Mutating a minibinder against a molybdopterin synthase subunit

The target is the molybdopterin synthase sulfur carrier subunit from Pseudomonadota.

Target sequence: MLTVILPESLATLYTSGEKKLTVEGKTLRNVVKNLNDRFPGLDKALNEEAISVAIDGEIYQDAFLEKLDNVQEICFLPRIGGGYI

Starting binder sequence: PRSPREVYEEQRREFEDFLERQFRRKGVRSAAGVDRLLDPIARRMRLGEADYRESKDYLERLLNQ

This is the structural model for those sequences.
Amino acid sequence: MLTVILPESLATLYTSGEKKLTVEGKTLRNVVKNLNDRFPGLDKALNEEAISVAIDGEIYQDAFLEKLDNVQEICFLPRIGGGYI
Amino acid sequence: PRSPREVYEEQRREFEDFLERQFRRKGVRSAAGVDRLLDPIARRMRLGEADYRESKDYLERLLNQ
Repeated sequence: MLTVILPESLATLYTSGEKKLTVEGKTLRNVVKNLNDRFPGLDKALNEEAISVAIDGEIYQDAFLEKLDNVQEICFLPRIGGGYI
Repeated sequence: PRSPREVYEEQRREFEDFLERQFRRKGVRSAAGVDRLLDPIARRMRLGEADYRESKDYLERLLNQ
């Protein structure tokens, strides 16, 4: 069992405001599937390009096959600023 | 509809909450520790100079509490 932290906007839309969720999964893909089973629509929302994934505080670019052995926290973070002129 | 400023401020708040969780979980106690925490995150998230500076300032404020 591990803790997933959602962006506020997604918690409002999909989980009735619950940002911190306890979920099972051996890979990030597993976790996202299990979240979507509980809260339909989260899979697509979490796969948007503007969402970064932090696994125990480390940011991953290609995280879907990442194994989650001894992982305590997965945080989905919205992108921060950064537009070019 | 939310303004770009309101979106940015929410993004900043959520990122700062994330940084504080890592700061406390890892037991950061020094300016060098702040750099070791922030620099890989900033690189991977491709933070601009202003966002990097604000994030470092935030963590250093936590260090001095």

All structures and outcomes here are computed rather than measured, and real binding may differ.

Trial 1 combines E10Y, R12Y and E14P. Benchmarked against the starting sequence, the variant ranks far lower for predicted binding. The new tyrosines contact target Ser9 and Ile80, but Pro14 gives up the glutamate's salt bridge to target Lys19 and hydrogen bond to the target Glu8 backbone. Proline may also distort helix 1, though its effect is not isolated.

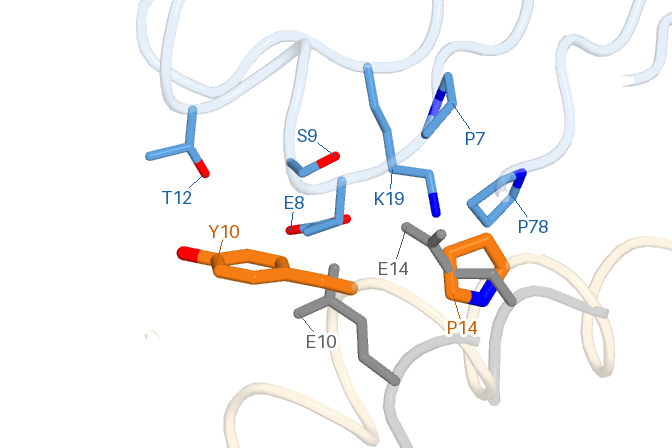
E14P and E10Y near target Glu8, Ser9, Lys19 and Pro78, with old side chains gray, new ones orange and target residues blue. Throughout, dashed lines are the polar contacts of just the one model drawn; the text follows the consensus of the predictions, so the two can differ.

Trial 2 tests F15W, R21Y and Q22I in helix 1. Versus the unchanged parent sequence, it is predicted to bind worse. Trp15 keeps the contact with target Ile80. Tyr21 trades a salt bridge to target Glu73 for a hydrogen bond, and Ile22 cannot make the glutamine's hydrogen bond to that residue. Poorer pairing with this acid may explain the loss.

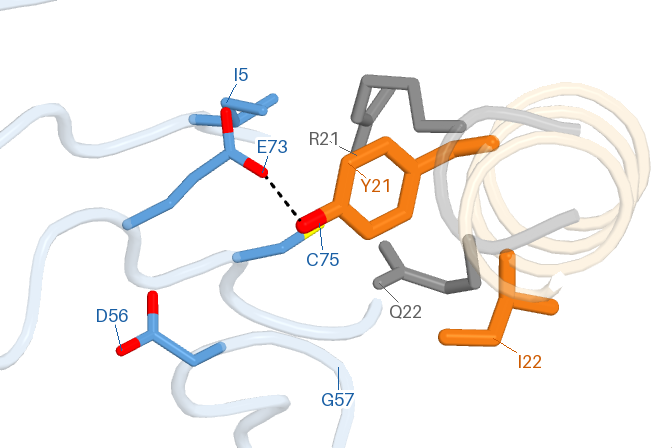
R21Y and Q22I beside target Ile5, Gly57, Glu73 and Cys75.

Trial 3 introduces Q11S, F18V and R44V. Predicted engagement of the target wanes sharply. The variant has no reliable placement, so only the old contacts are informative. Binder Gln11 hydrogen-bonds to the backbone of target Arg79 and Gly81, and binder Arg44 to that of target Ile59. Binder Phe18 covers target Ala54, Gly57, Cys75 and Leu77. All the replacements are shorter and may fall out of reach.

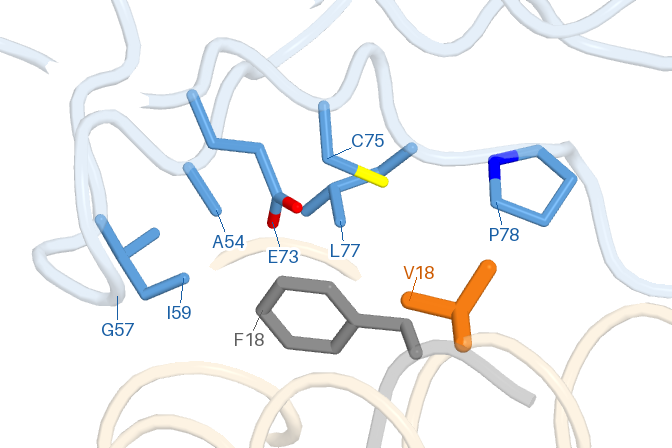
F18V with target Ala54, Gly57, Cys75 and Leu77.

Trial 4 pairs E10Q with F18R. The binder bearing them is expected to stick far worse than the parent sequence, and its position is uncertain. Binder Glu10 only grazes target Glu8 and Ser9. The likelier cause is Arg18, which brings a charge to a largely nonpolar patch.

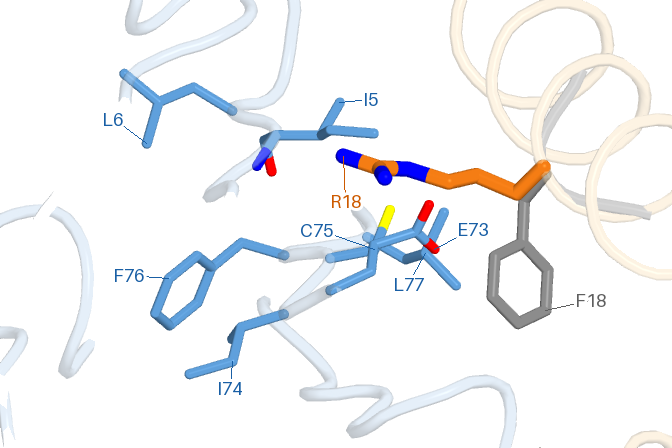
F18R, with the variant laid onto the earlier design's pose, near target Ile5, Cys75 and Leu77.

Trial 5 makes F18G alone. The flag is a possible large affinity loss, with no dependable pose. Removing the ring is enough to undo the modelled interface, probably because the patch around target Cys75 and Leu77 goes uncovered. Glycine may loosen the helix too.

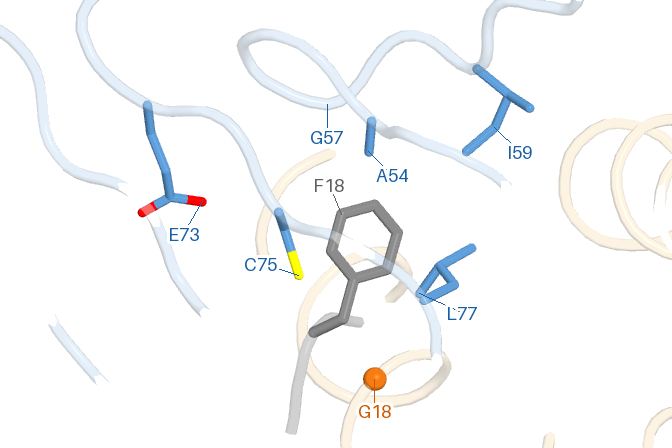
F18G with target Ala54, Gly57, Cys75 and Leu77.

Trial 6 combines R12M and A50K. Benchmarked against the parent sequence, the variant ranks higher for predicted binding. Binder Arg12 only brushes target Ile80, whereas Met12 rests against it, a sensible match of nonpolar side chains. Position 50, in helix 3, has no steady target contact either way. Methionine is the more visible explanation, but neither mutation is tested alone. Both enter the parent sequence.

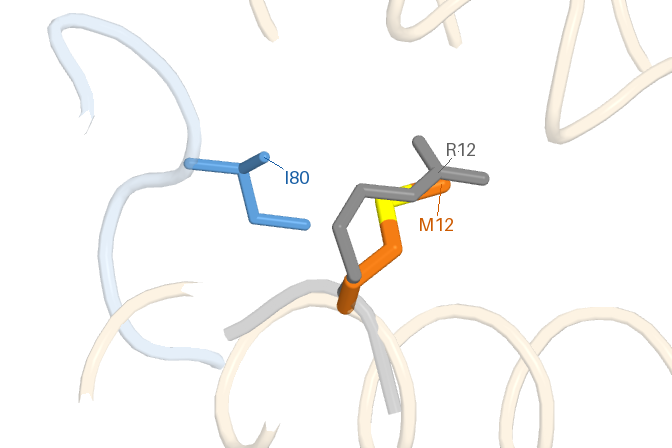
R12M beside target Ile80.

Trial 7 tests F18T and R44A. Versus the parent sequence, it is predicted to bind far worse and cannot be placed reliably. Threonine is small and polar for the site Phe18 fills. Alanine in helix 2 cannot reproduce Arg44's hydrogen bond to target Ile59 or its salt bridge, in this parent sequence, to target Glu58. Either change could contribute.

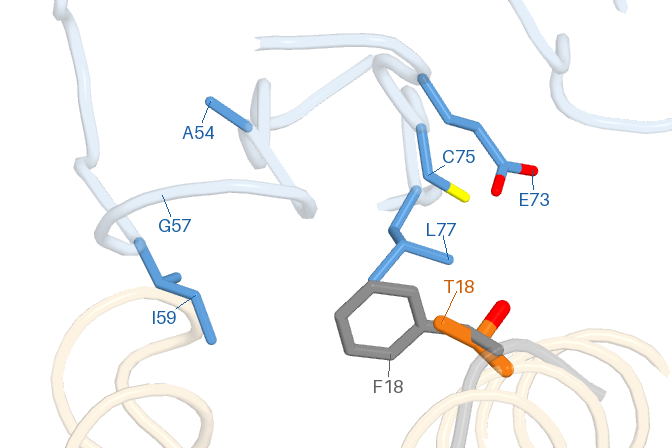
F18T with target Ala54, Gly57, Cys75 and Leu77.

Trial 8 introduces Y8R, R21L and D51E. Predicted engagement wanes. Binder position 8 shifts its contact from target Ile80 to Gly81, while position 51 remains marginal. Leu21 hardly reaches target Ile5 and Glu73 and loses the arginine's salt bridge. Binder Gln22 and Arg25 also lose their hydrogen bond to target Glu73 and salt bridge to target Asp56, respectively. As in trial 2, this suggests the acidic edge needs polar partners.

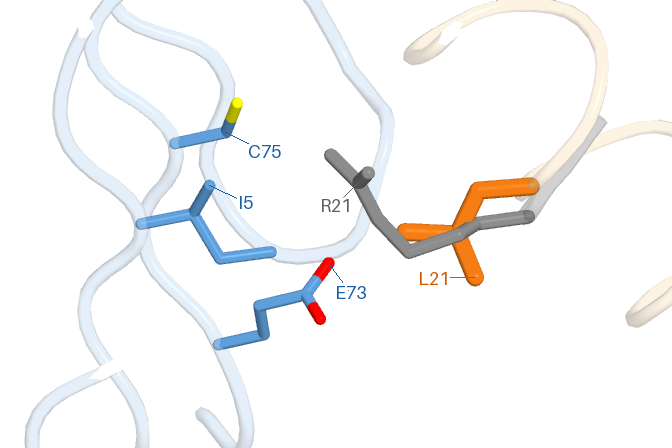
R21L beside target Ile5, Glu73 and Cys75.

Trial 9 combines R13V, F15Y and F18Y. The binder bearing them is expected to stick far worse than the parent sequence. Val13 drops a salt bridge to target Glu8, and Tyr15 stays on target Ile80. Tyr18 gains a hydrogen bond to the target Gly57 backbone but leaves target Cys75, and binder Arg21 loses target Ile5 and Glu73. The hydroxyl may shift the ring unfavorably, though the mutations are not separated.

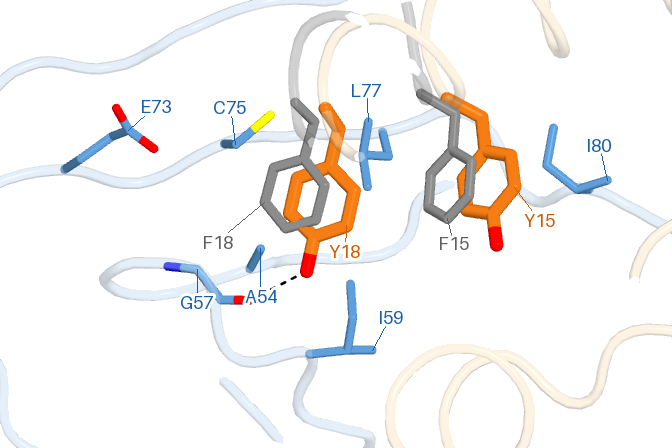
F18Y and F15Y with target Gly57, Cys75, Leu77 and Ile80.

Trial 10 makes Q11E alone. The flag is a possible large affinity loss. Glu11 still touches target Pro78 but loses target Ile80 and the hydrogen bond to the target Arg79 backbone. Glutamine's amide can donate a hydrogen bond to a backbone carbonyl, while a charged carboxylate cannot. That likely explains why such a similar shape fares so poorly.

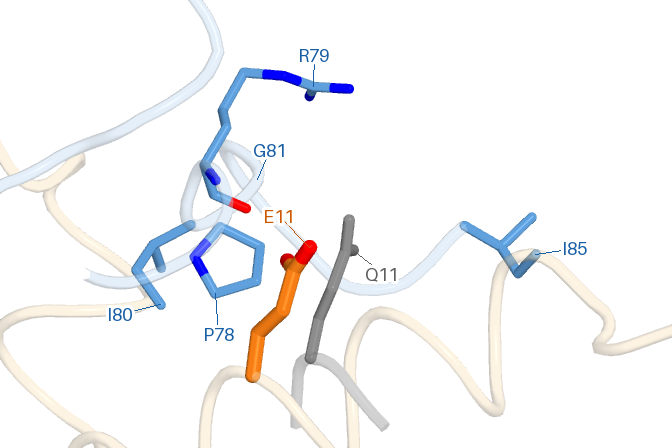
Q11E beside target Pro78, Arg79, Ile80 and Gly81.

Trial 11 makes I41T in helix 2. Benchmarked against the parent sequence, it ranks about equally for predicted binding. Ile41 lightly touches target Gly57 and Ile59, and threonine keeps only the faint Ile59 contact. This peripheral position seems to tolerate a smaller, polar residue. The parent sequence keeps isoleucine.

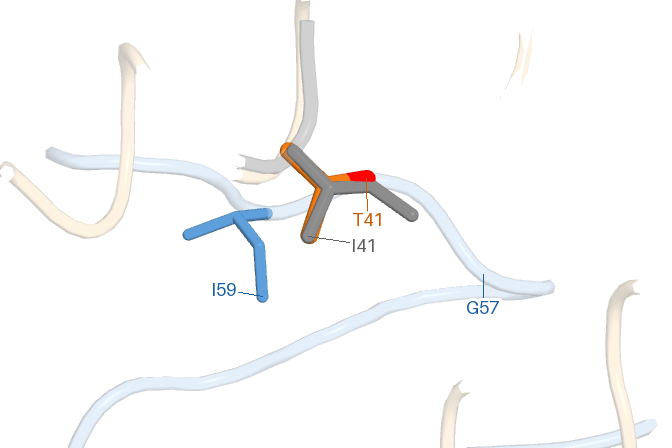
I41T near target Gly57 and Ile59.

Trial 12 tests Y8N, R13H and R44W. Versus the parent sequence, it is predicted to bind far worse, without a trustworthy pose. The mutations remove the binder ring lying on target Ile80 and the arginines paired with target Glu8 and Glu58. Lost charge pairing is plausible, but no single mutation can be blamed.

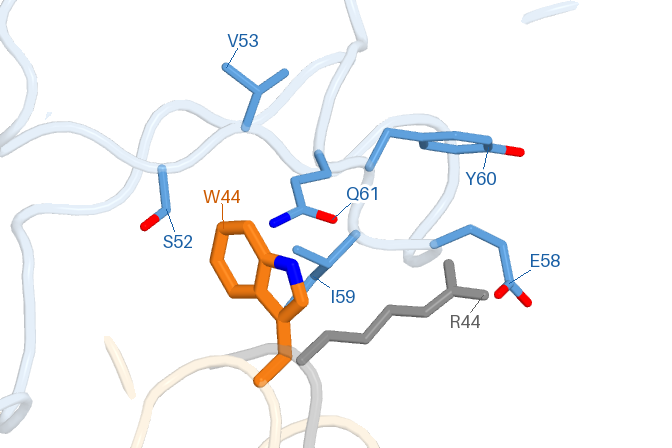
R44W near target Glu58, Ile59 and Gln61.

Trial 13 makes E14D alone. Predicted engagement intensifies. Asp14 retains the contact with target Pro7, the hydrogen bond to the target Glu8 backbone and the salt bridge to target Lys19. It no longer presses against Glu8, although the like charges remain close, and binder Glu10 now meets target Ser9. The shorter acid may fit more comfortably, but the contacts explain the gain only partly. E14D joins the parent sequence.

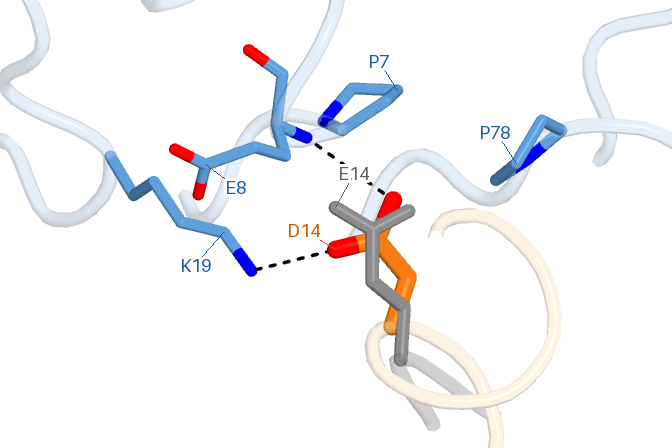
E14D among target Pro7, Glu8, Lys19 and Pro78.

Trial 14 makes F15A. The binder bearing it is expected to stick far worse than the parent sequence. Alanine loses the phenylalanine's contact with target Ile80, and binder Gln11 loses its hydrogen bonds to target Arg79 and Gly81. A new salt bridge from binder Asp17 to target Lys19 does not compensate. Bulk at position 15 probably helps hold this target loop in place.

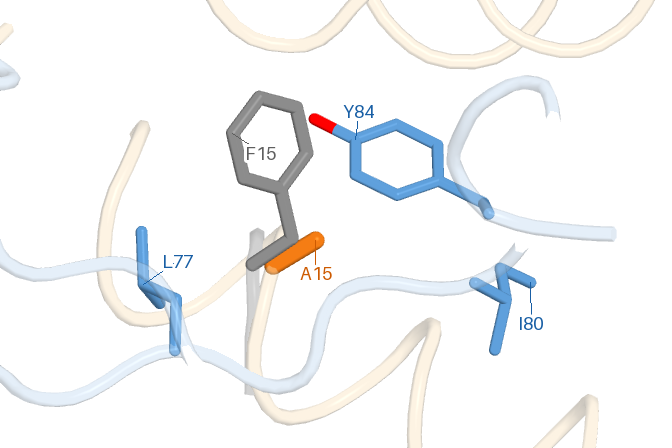
F15A near target Leu77, Ile80 and Tyr84.

Trial 15 combines F15L, G48S and D51P. The flag is a possible affinity gain. Leu15 preserves the contact with target Ile80, so an aromatic ring appears unnecessary. Ser48, in a binder loop, now grazes target Gly82. Pro51 in helix 3 lies against both Ile80 and Gly82, where aspartate meets only Ile80. A less polar surround may suit the isoleucine, though the credit cannot be divided. All three enter the parent sequence.

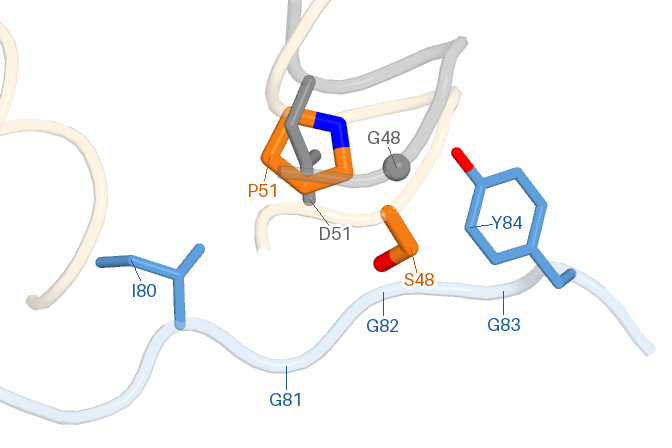
D51P and G48S beside target Ile80, Gly81 and Gly82.

Trial 16 pairs R13D with P51K. Benchmarked against the parent sequence, the variant ranks far lower for predicted binding. Asp13 forfeits the salt bridge to target Glu8 and may repel it. Lys51 keeps target Ile80 but loses Gly82, and binder Gln11 loses its hydrogen bond to target Arg79. Both mutations are plausible causes.

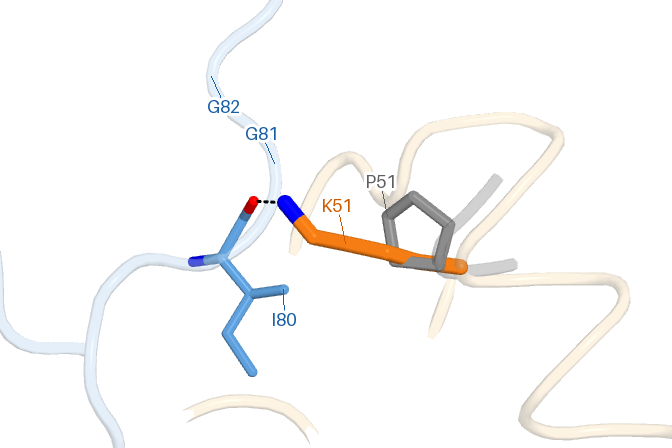
P51K beside target Ile80, Gly81 and Gly82.

Trial 17 introduces M12N, F18R and L47M. Versus the parent sequence, it is predicted to bind far worse, and no convincing pose emerges. Binder Met12 and Leu47 both flank target Ile80, which polar asparagine probably suits poorly. Arg18 again puts a charge on the nonpolar patch, and could account for the result as it may in trial 4.

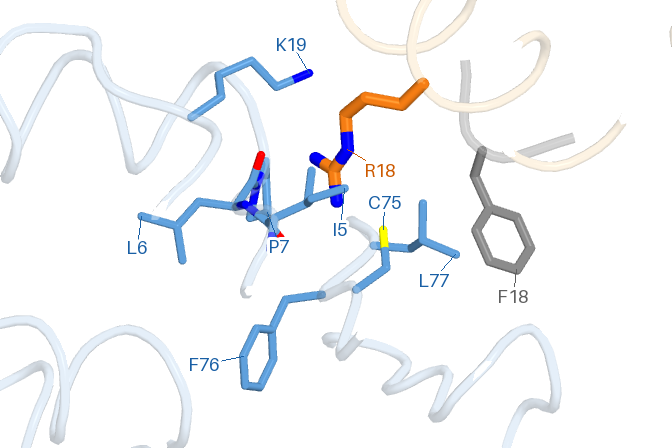
F18R, with the variant laid onto the earlier design's pose, near target Ile5, Pro7, Cys75 and Leu77.

The best design is the trial 15 variant, carrying R12M, E14D, F15L, G48S, A50K and D51P. It ranks far above the start for predicted binding, and its interface is modelled with confidence.

Final binder sequence: PRSPREVYEEQMRDLEDFLERQFRRKGVRSAAGVDRLLDPIARRMRLSEKPYRESKDYLERLLNQ

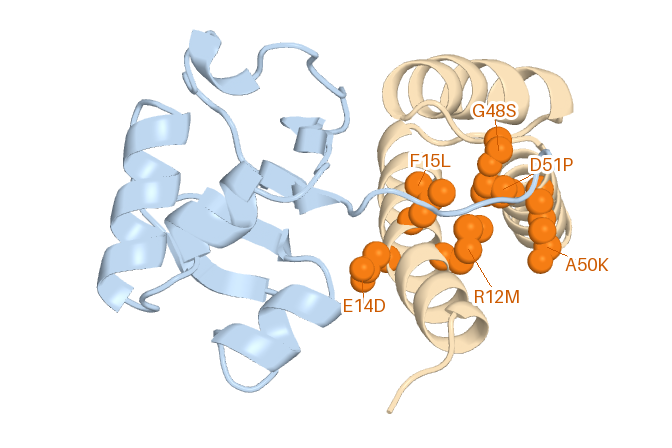
The final complex, with the target pale blue, the binder pale orange and side chains that differ from the start as orange spheres.

The predictions favor a binder that covers two nonpolar sites. Binder Phe18 occupies the patch of target Ala54, Gly57, Cys75 and Leu77, with binder Met45 alongside on target Ile59 and Leu77. Target Ile80 is surrounded by binder Tyr8, Met12, Leu15, Leu47 and Pro51. Position 15 needs a substantial hydrophobic side chain, and leucine serves.

Around these sites, the predictions favor a neutral amide at binder position 11 for the backbone of target Arg79 and Gly81, and a short acid at 14 for target Lys19 and the Glu8 backbone. They also support keeping binder arginines at 13, 21 and 44, facing target Glu8, Glu73 and the Ile59 backbone, although these are only ever mutated in combination.

The clearest things to avoid are glycine at binder position 18, alanine at 15 and glutamate at 11, each of which alone causes a large predicted loss. Small, polar or charged replacements for Phe18, and proline at 14, also appear only in variants with much weaker predicted binding.